The target is the NIF system FeS cluster assembly NifU N-terminal domain-containing protein from Katanobacteria.

Target sequence: MTDTLYKDEFLFHYKNQHNNKSLKIKSHVGKDVNSSCGDEISIELEVKDGIIKDVGYSSSGCIISTGAISILSDFIIGKNLDFVDKLNEDEYIKLLGIDLTFARRKCALVGFTALKNSLNKNEKK

Starting minibinder: SPSDLSERRMDLIAVLVEDALNKGMRPAEADFIEEIFSDAERDGELEEMKRRSPRLRDLYERFRRWMRAQAQ

Modelled complex:
């Protein structure tokens, strides 16, 4: 086995789906849909004093998009909104710890785009 | 409960493959699952995984049948 940890964290997140829940207090809400396959992710944040206190999401997506949002949601709890707003695609993809072919990348980005939409003024709220 | 990372990985793979097969396999999922099994085969571990986990062996065979059906 050349690098057995490469996918193990991703598989763990897919199975456990950290923060797959609804929030009572949702100061920020965002959504995205991958039009190619219909994957949809909604995300909710509870933010106080610029800090993300809690995250909730729902996913109707594939294993890639679902595992990815579990990882992302865990990562951003406790982070400053400004830090998360500056997080770019390449940094996010490195966080996932898996190789992303073109197709996998599109799936993985659904949750990231939903998060970005929740941070900006947009009509998807 | 398993203290062996290898056992935990086999369970995680089985859950993933079973969910994908039951929900309707998507191209990105099939590609990812095929990579997981191909890596195991390249590393010489696939047959041992199938021997140690009858559930994973059955899911592997279901996945291979599904893949062959798509090629027709």
């Amino acid at each position: 086995m050349t690098d057995t940890l490469y996918k193990d964290e991703f598989l763990f997140h897919y199975k456990n789906q950290h923060n797959n829940k609804s929030l009572k207090i949702k100061s920020h809400v965002g959504k995205d849909v991958n039009s190619s396959c219909g994957d949809e992710i909604s995300i909710e944040l509870e933010v106080k004093d610029g800090i993300i206190k809690d995250v909730g999401y729902s996913s109707s997506g594939c294993i890639i998009s679902t595992g990815a949002i579990s990882i992302l949601s865990d990562f951003i709890i406790g982070k400053n909104l400004d830090f998360v707003d500056k997080l770019n695609e390449d940094e996010y993809i490195k966080l996932l710890g898996i190789d992303l072919t073109f197709a996998r990348r599109k799936c993985a980005l659904v949750g990231f785009t939903a998060l970005k939409n929740s941070l900006n003024k947009n009509e998807k709220k | 409960s398993p203290s062996d990372l290898s056992e935990r990985r086999m369970d995680l793979i089985a859950v993933l493959v079973e969910d994908a097969l039951n929900k309707g396999m998507r191209p990105a999922e099939a590609d990812f699952i095929e990579e997981i099994f191909s890596d195991a085969e390249r590393d010489g571990e696939l047959e041992e995984m199938k021997r140690r986990s009858p559930r994973l062996r059955d899911l592997y065979e279901r996945f291979r049948r599904w893949m062959r059906a798509q090629a027709q």

All structures and binding outcomes here are computed predictions, with no affinity measurements behind them.

What does F32I, in the binder's second helix, do? It is predicted to weaken binding greatly. Phe32 lies against the target's Lys7, Phe10, Ile64, Ile98 and Arg104, whereas the isoleucine variant cannot be placed reliably. A shorter, branched side chain probably cannot span this patch as the ring does.

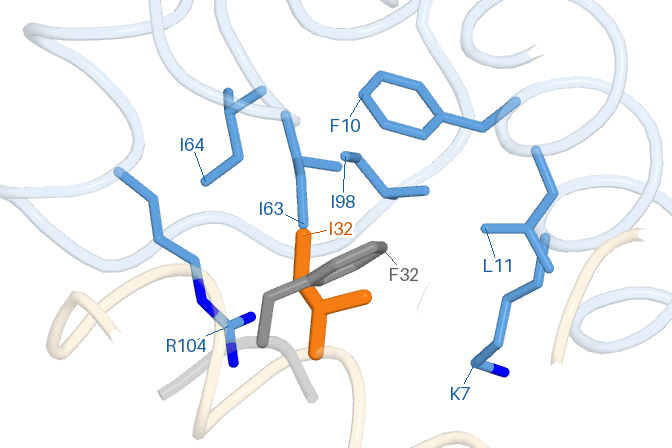
F32I near target Phe10, Ile64, Ile98 and Arg104, with the old side chain gray, the new one orange and the target's residues blue. Here and below, any dashes link polar atoms that lie close in one sampled model; only those that persist from model to model count as bonds in the text.

How does E29L, in the same helix, fare? Predicted affinity decreases sharply. Glu29 rests on target Cys62 and Ile63 and hydrogen-bonds to the Ile63 backbone. Leucine's side chain cannot make that bond, which may be why no dependable binding arrangement emerges.

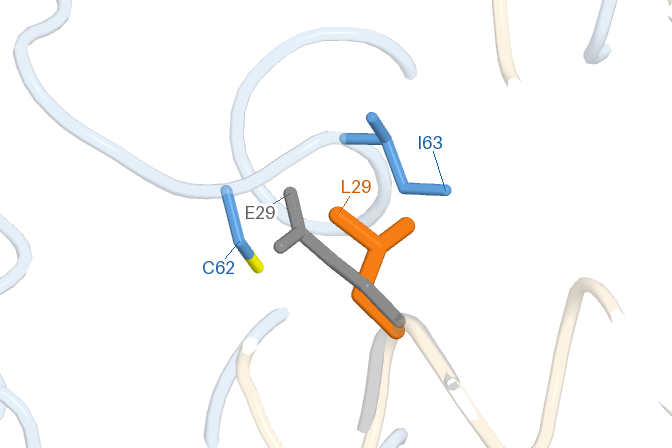
E29L, overlaid on the earlier design's pose, beside target Cys62 and Ile63.

What follows from A28V, one position earlier? This variant is predicted to bind much more tightly and becomes the current lead. Alanine touches only target Ala103, while valine also reaches Arg104 and Cys107, so its extra methyl groups likely fill spare space. Elsewhere, binder Phe32 trades contact with target Lys7 for Ile63, and binder Asp31 loses a backbone hydrogen bond to Arg104.

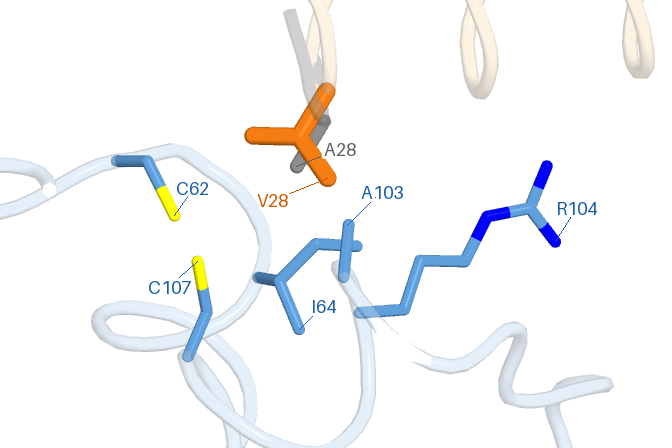
A28V with target Ala103, Arg104 and Cys107.

With Val28 in place, what does R26N do in the loop between the first two helices? Predicted affinity hardly moves, and Arg26 stays. Arginine forms a salt bridge with target Asp39, hydrogen-bonds to the Cys37 backbone and leans on Cys62. Asparagine only grazes the two cysteines, suggesting that those interactions add little net benefit.

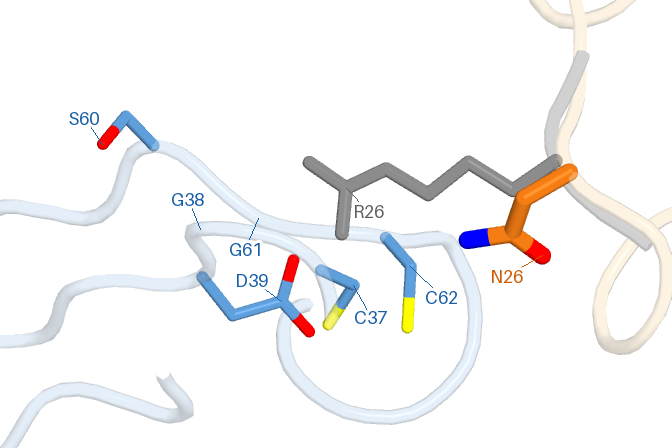
R26N near target Cys37, Asp39 and Cys62.

What happens with D31L, in the second helix? The replacement is predicted to be very harmful. Asp31 forms a salt bridge with target Arg104, while leucine finds no lasting contact. The likely cost is giving up a charge pair for a greasy side chain with no partner.

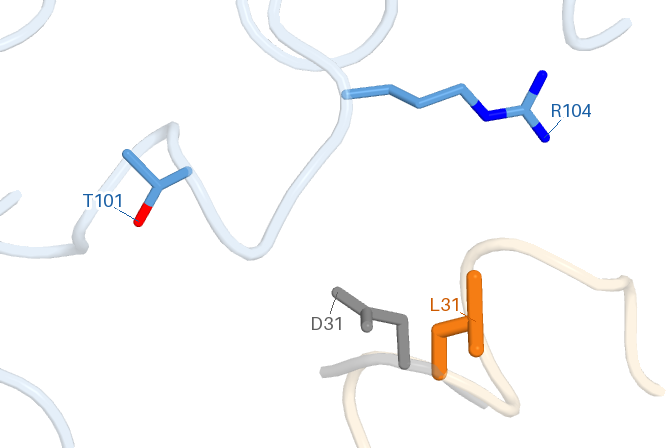
D31L beside target Thr101 and Arg104.

How does the first helix take L16K? Predicted binding is far weaker. Leu16 sits against target Leu11, Tyr14 and Ile63, and with lysine the binder's placement becomes uncertain. A long, charged side chain seems poorly suited to these largely nonpolar neighbours.

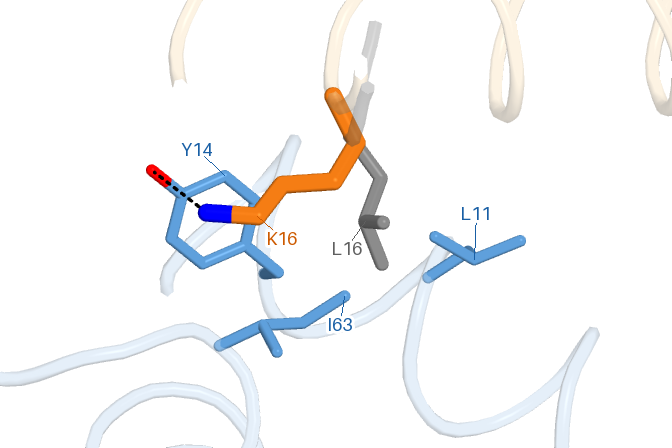
L16K among target Leu11, Tyr14 and Ile63.

What about an aromatic ring in the second helix, through E29F? It is predicted to weaken binding severely. As with leucine, no convincing complex is modelled. Extra nonpolar surface apparently cannot stand in for glutamate's hydrogen bond to the backbone of target Ile63.

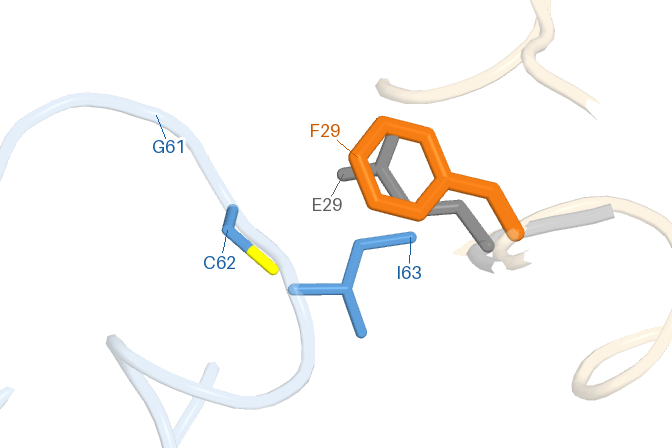
E29F with target Gly61, Cys62 and Ile63.

Back in the loop, what is the effect of R26H? Predicted affinity decreases. Histidine rests on target Cys37 without arginine's backbone hydrogen bond or salt bridge to target Asp39, and binder Arg8 picks up target Phe12. Asparagine loses the same bonds without penalty, so their loss alone does not explain this result.

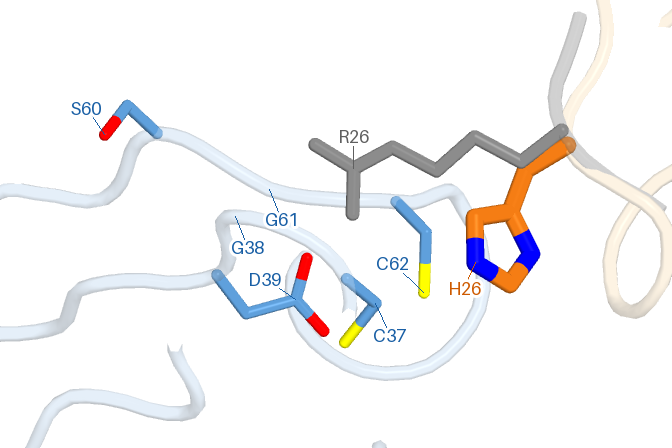
R26H near target Cys37, Asp39 and Cys62.

How does L16F, in the first helix, compare with the current lead? It is predicted to bind much more weakly. The ring keeps target Leu11, Tyr14 and Ile63 and adds Phe10, while binder Arg8 gains target Phe12. However, binder Phe32 loses target Ile63, so the added bulk may crowd the neighbouring packing.

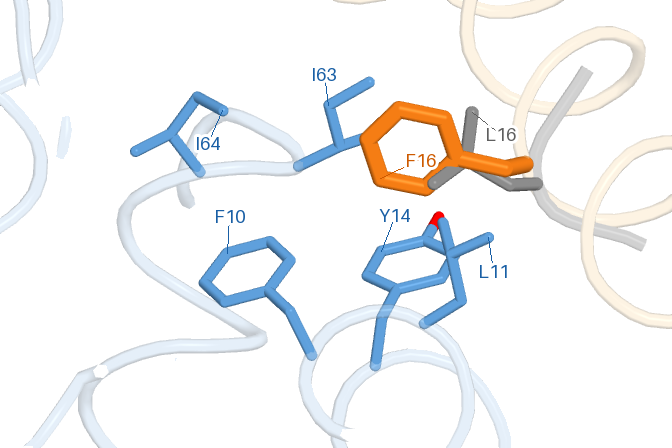
L16F among target Phe10, Leu11, Tyr14 and Ile63.

What if E29Q turns the second helix's glutamate into an amide? This is predicted to be harmful. Glutamine retains both the packing on target Cys62 and Ile63 and the backbone hydrogen bond, so the contacts show no cause. One possibility is that a charged carboxylate accepts that bond more strongly than a neutral amide.

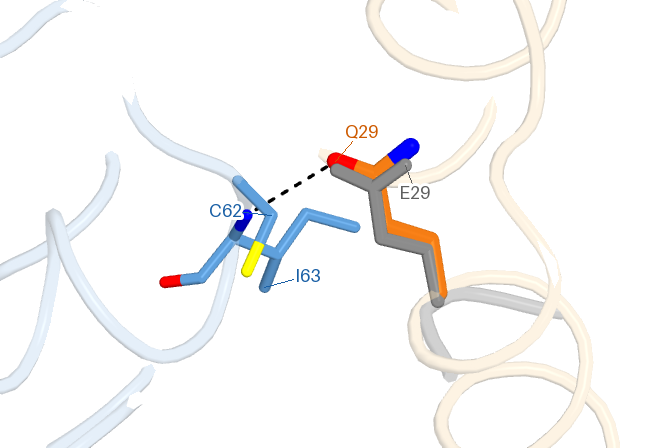
E29Q beside target Cys62 and Ile63.

Further along that helix, what does E35N do? Predicted affinity falls steeply. Glu35 forms salt bridges with target Lys7 and Arg104, despite lying near the like-charged Asp99. The shorter, neutral asparagine merely brushes Arg104, and the missing bridges are the probable cost. Binder Asp19 also loses its packing on target Tyr14, while binder Arg8 gains target Phe12.

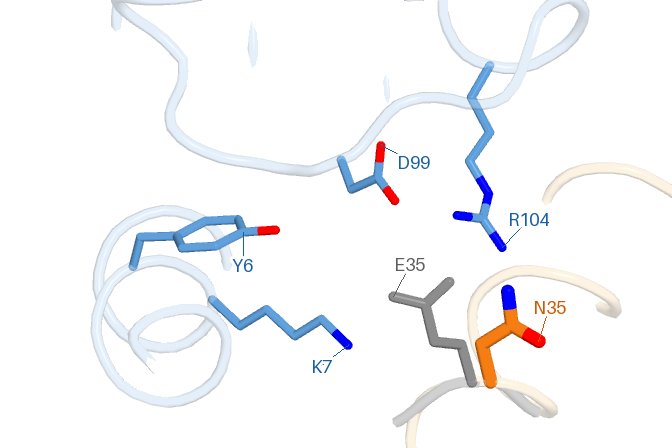
E35N with target Lys7, Asp99 and Arg104.

What comes of L12V, in the first helix? It is predicted to be harmless but no real gain, so Leu12 stays. Valine touches the same target residues, Leu11, Phe12 and Lys15. Binder Leu5 and Arg8 gain contact with Phe12, while binder Leu16, Asp19 and Glu35 each lose some packing, and these shifts may cancel out.

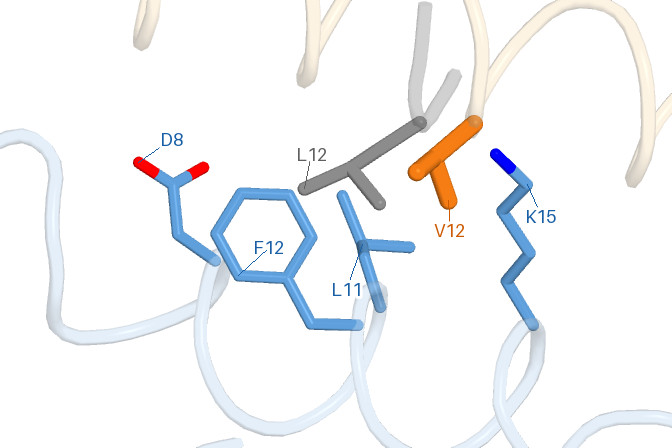
L12V against target Leu11, Phe12 and Lys15.

One helical turn away, how does L16A fare? It is predicted to strengthen binding and joins Val28 in the current lead. Alanine keeps target Tyr14 but gives up Leu11 and Ile63. Meanwhile, binder Arg8 gains a salt bridge with target Glu9, binder Leu12 reaches target Asp8, and binder Arg26 hydrogen-bonds to the backbone of target Ser60. A small residue may let the binder settle better, which would also fit the results for lysine and phenylalanine.

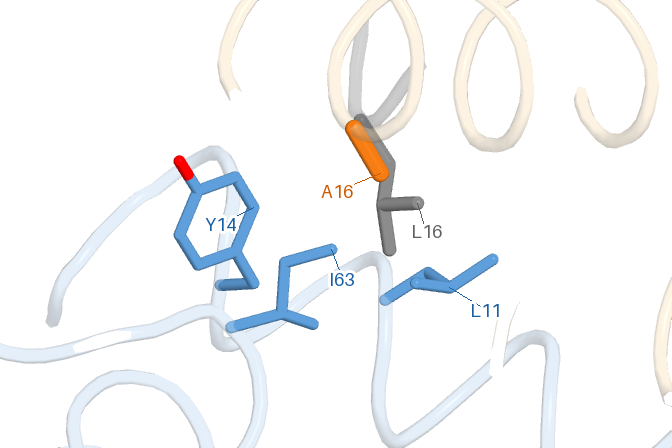
L16A with target Leu11, Tyr14 and Ile63.

What does lengthening an acid in the binder's second helix, by D39E, do? Predicted affinity is about the same, and the replacement is not kept. Either acid forms a salt bridge with target Lys7, which may explain the tie, though glutamate also approaches the like-charged target Asp3. Binder Ile36 shifts from target Leu11 to Lys7.

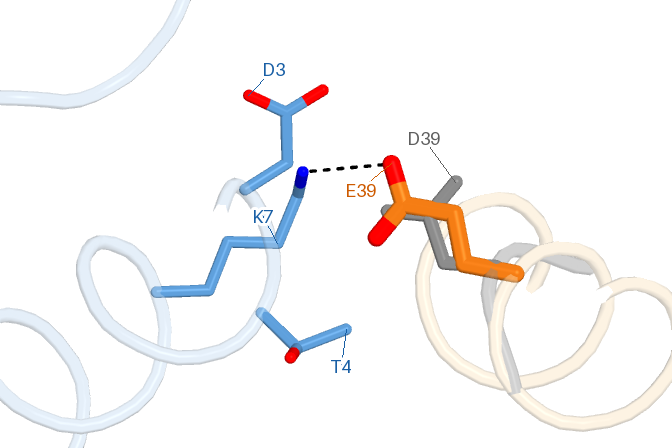
D39E near target Asp3, Thr4 and Lys7.

How does R8F, early in the first helix, turn out? The variant is predicted to bind more weakly. Arginine's salt bridge with target Glu9 gives way to ring packing on Phe12, apparently a poor exchange. Binder Phe32 also loses target Ile98, while binder Ile36 gains target Lys7.

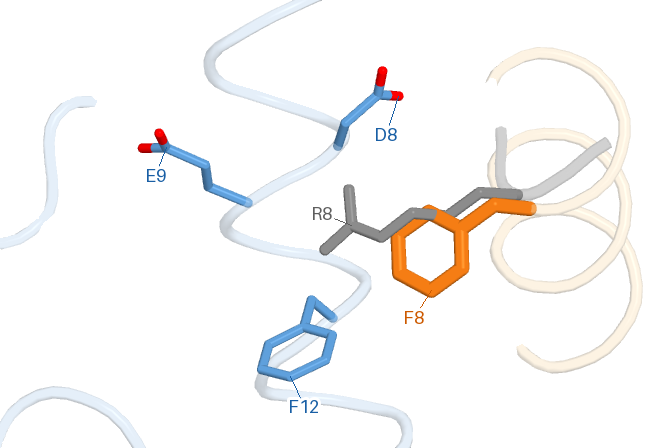
R8F beside target Asp8, Glu9 and Phe12.

What happens when D31K reverses a charge in the second helix? It is predicted to weaken binding. The salt bridge to target Arg104 dwindles to a glancing contact, and binder Leu12, Phe32 and Glu35 lose packing on target Asp8, Phe10 and Lys7, respectively. Losing the acid plausibly hurts both this variant and D31L, but the contacts do not explain why lysine costs less.

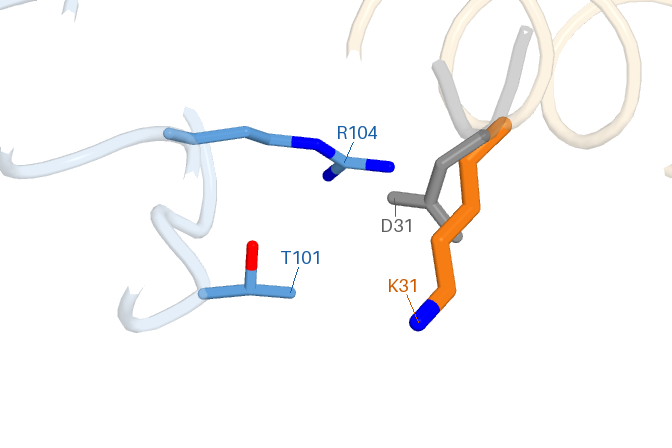
D31K near target Thr101 and Arg104.

The best design overall carries A28V and L16A. It is predicted to bind much more tightly than the starting minibinder, through a confidently modelled interface.

Final sequence: SPSDLSERRMDLIAVAVEDALNKGMRPVEADFIEEIFSDAERDGELEEMKRRSPRLRDLYERFRRWMRAQAQ

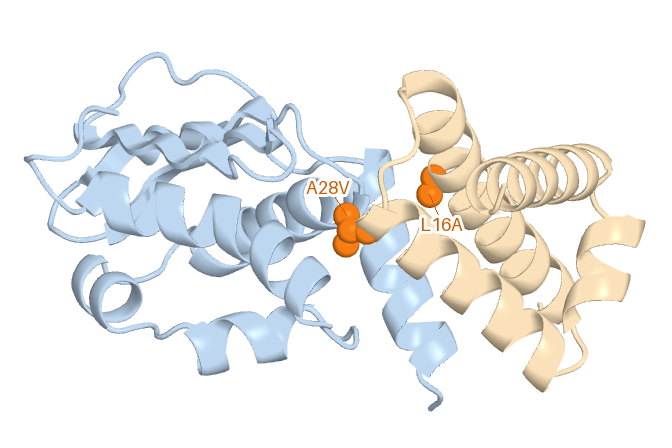
The whole final complex, with the target pale blue, the binder pale orange and the changed side chains, Ala16 and Val28, as orange spheres.

The predictions favor nonpolar side chains sized to their sites. In the binder's second helix, that means the ring of Phe32 against target Phe10, Ile63, Ile64 and Ile98, and valine rather than alanine at position 28, against target Ala103, Arg104 and Cys107. In the first helix, they favor a small alanine at position 16, facing target Tyr14, while position 12 takes leucine or valine.

They also favor acids along the second helix: Glu29 for the backbone of target Ile63, Asp31 for target Arg104, and Glu35 for target Lys7 and Arg104. Either acid serves at binder position 39. Arginine is preferred to phenylalanine at position 8, opposite target Glu9, and loop position 26 accepts arginine or asparagine better than histidine. The changes to avoid, by these predictions, are a bulky or long charged residue at position 16, trading the Phe32 ring for a smaller branched side chain, and removing the acids at positions 29, 31 and 35.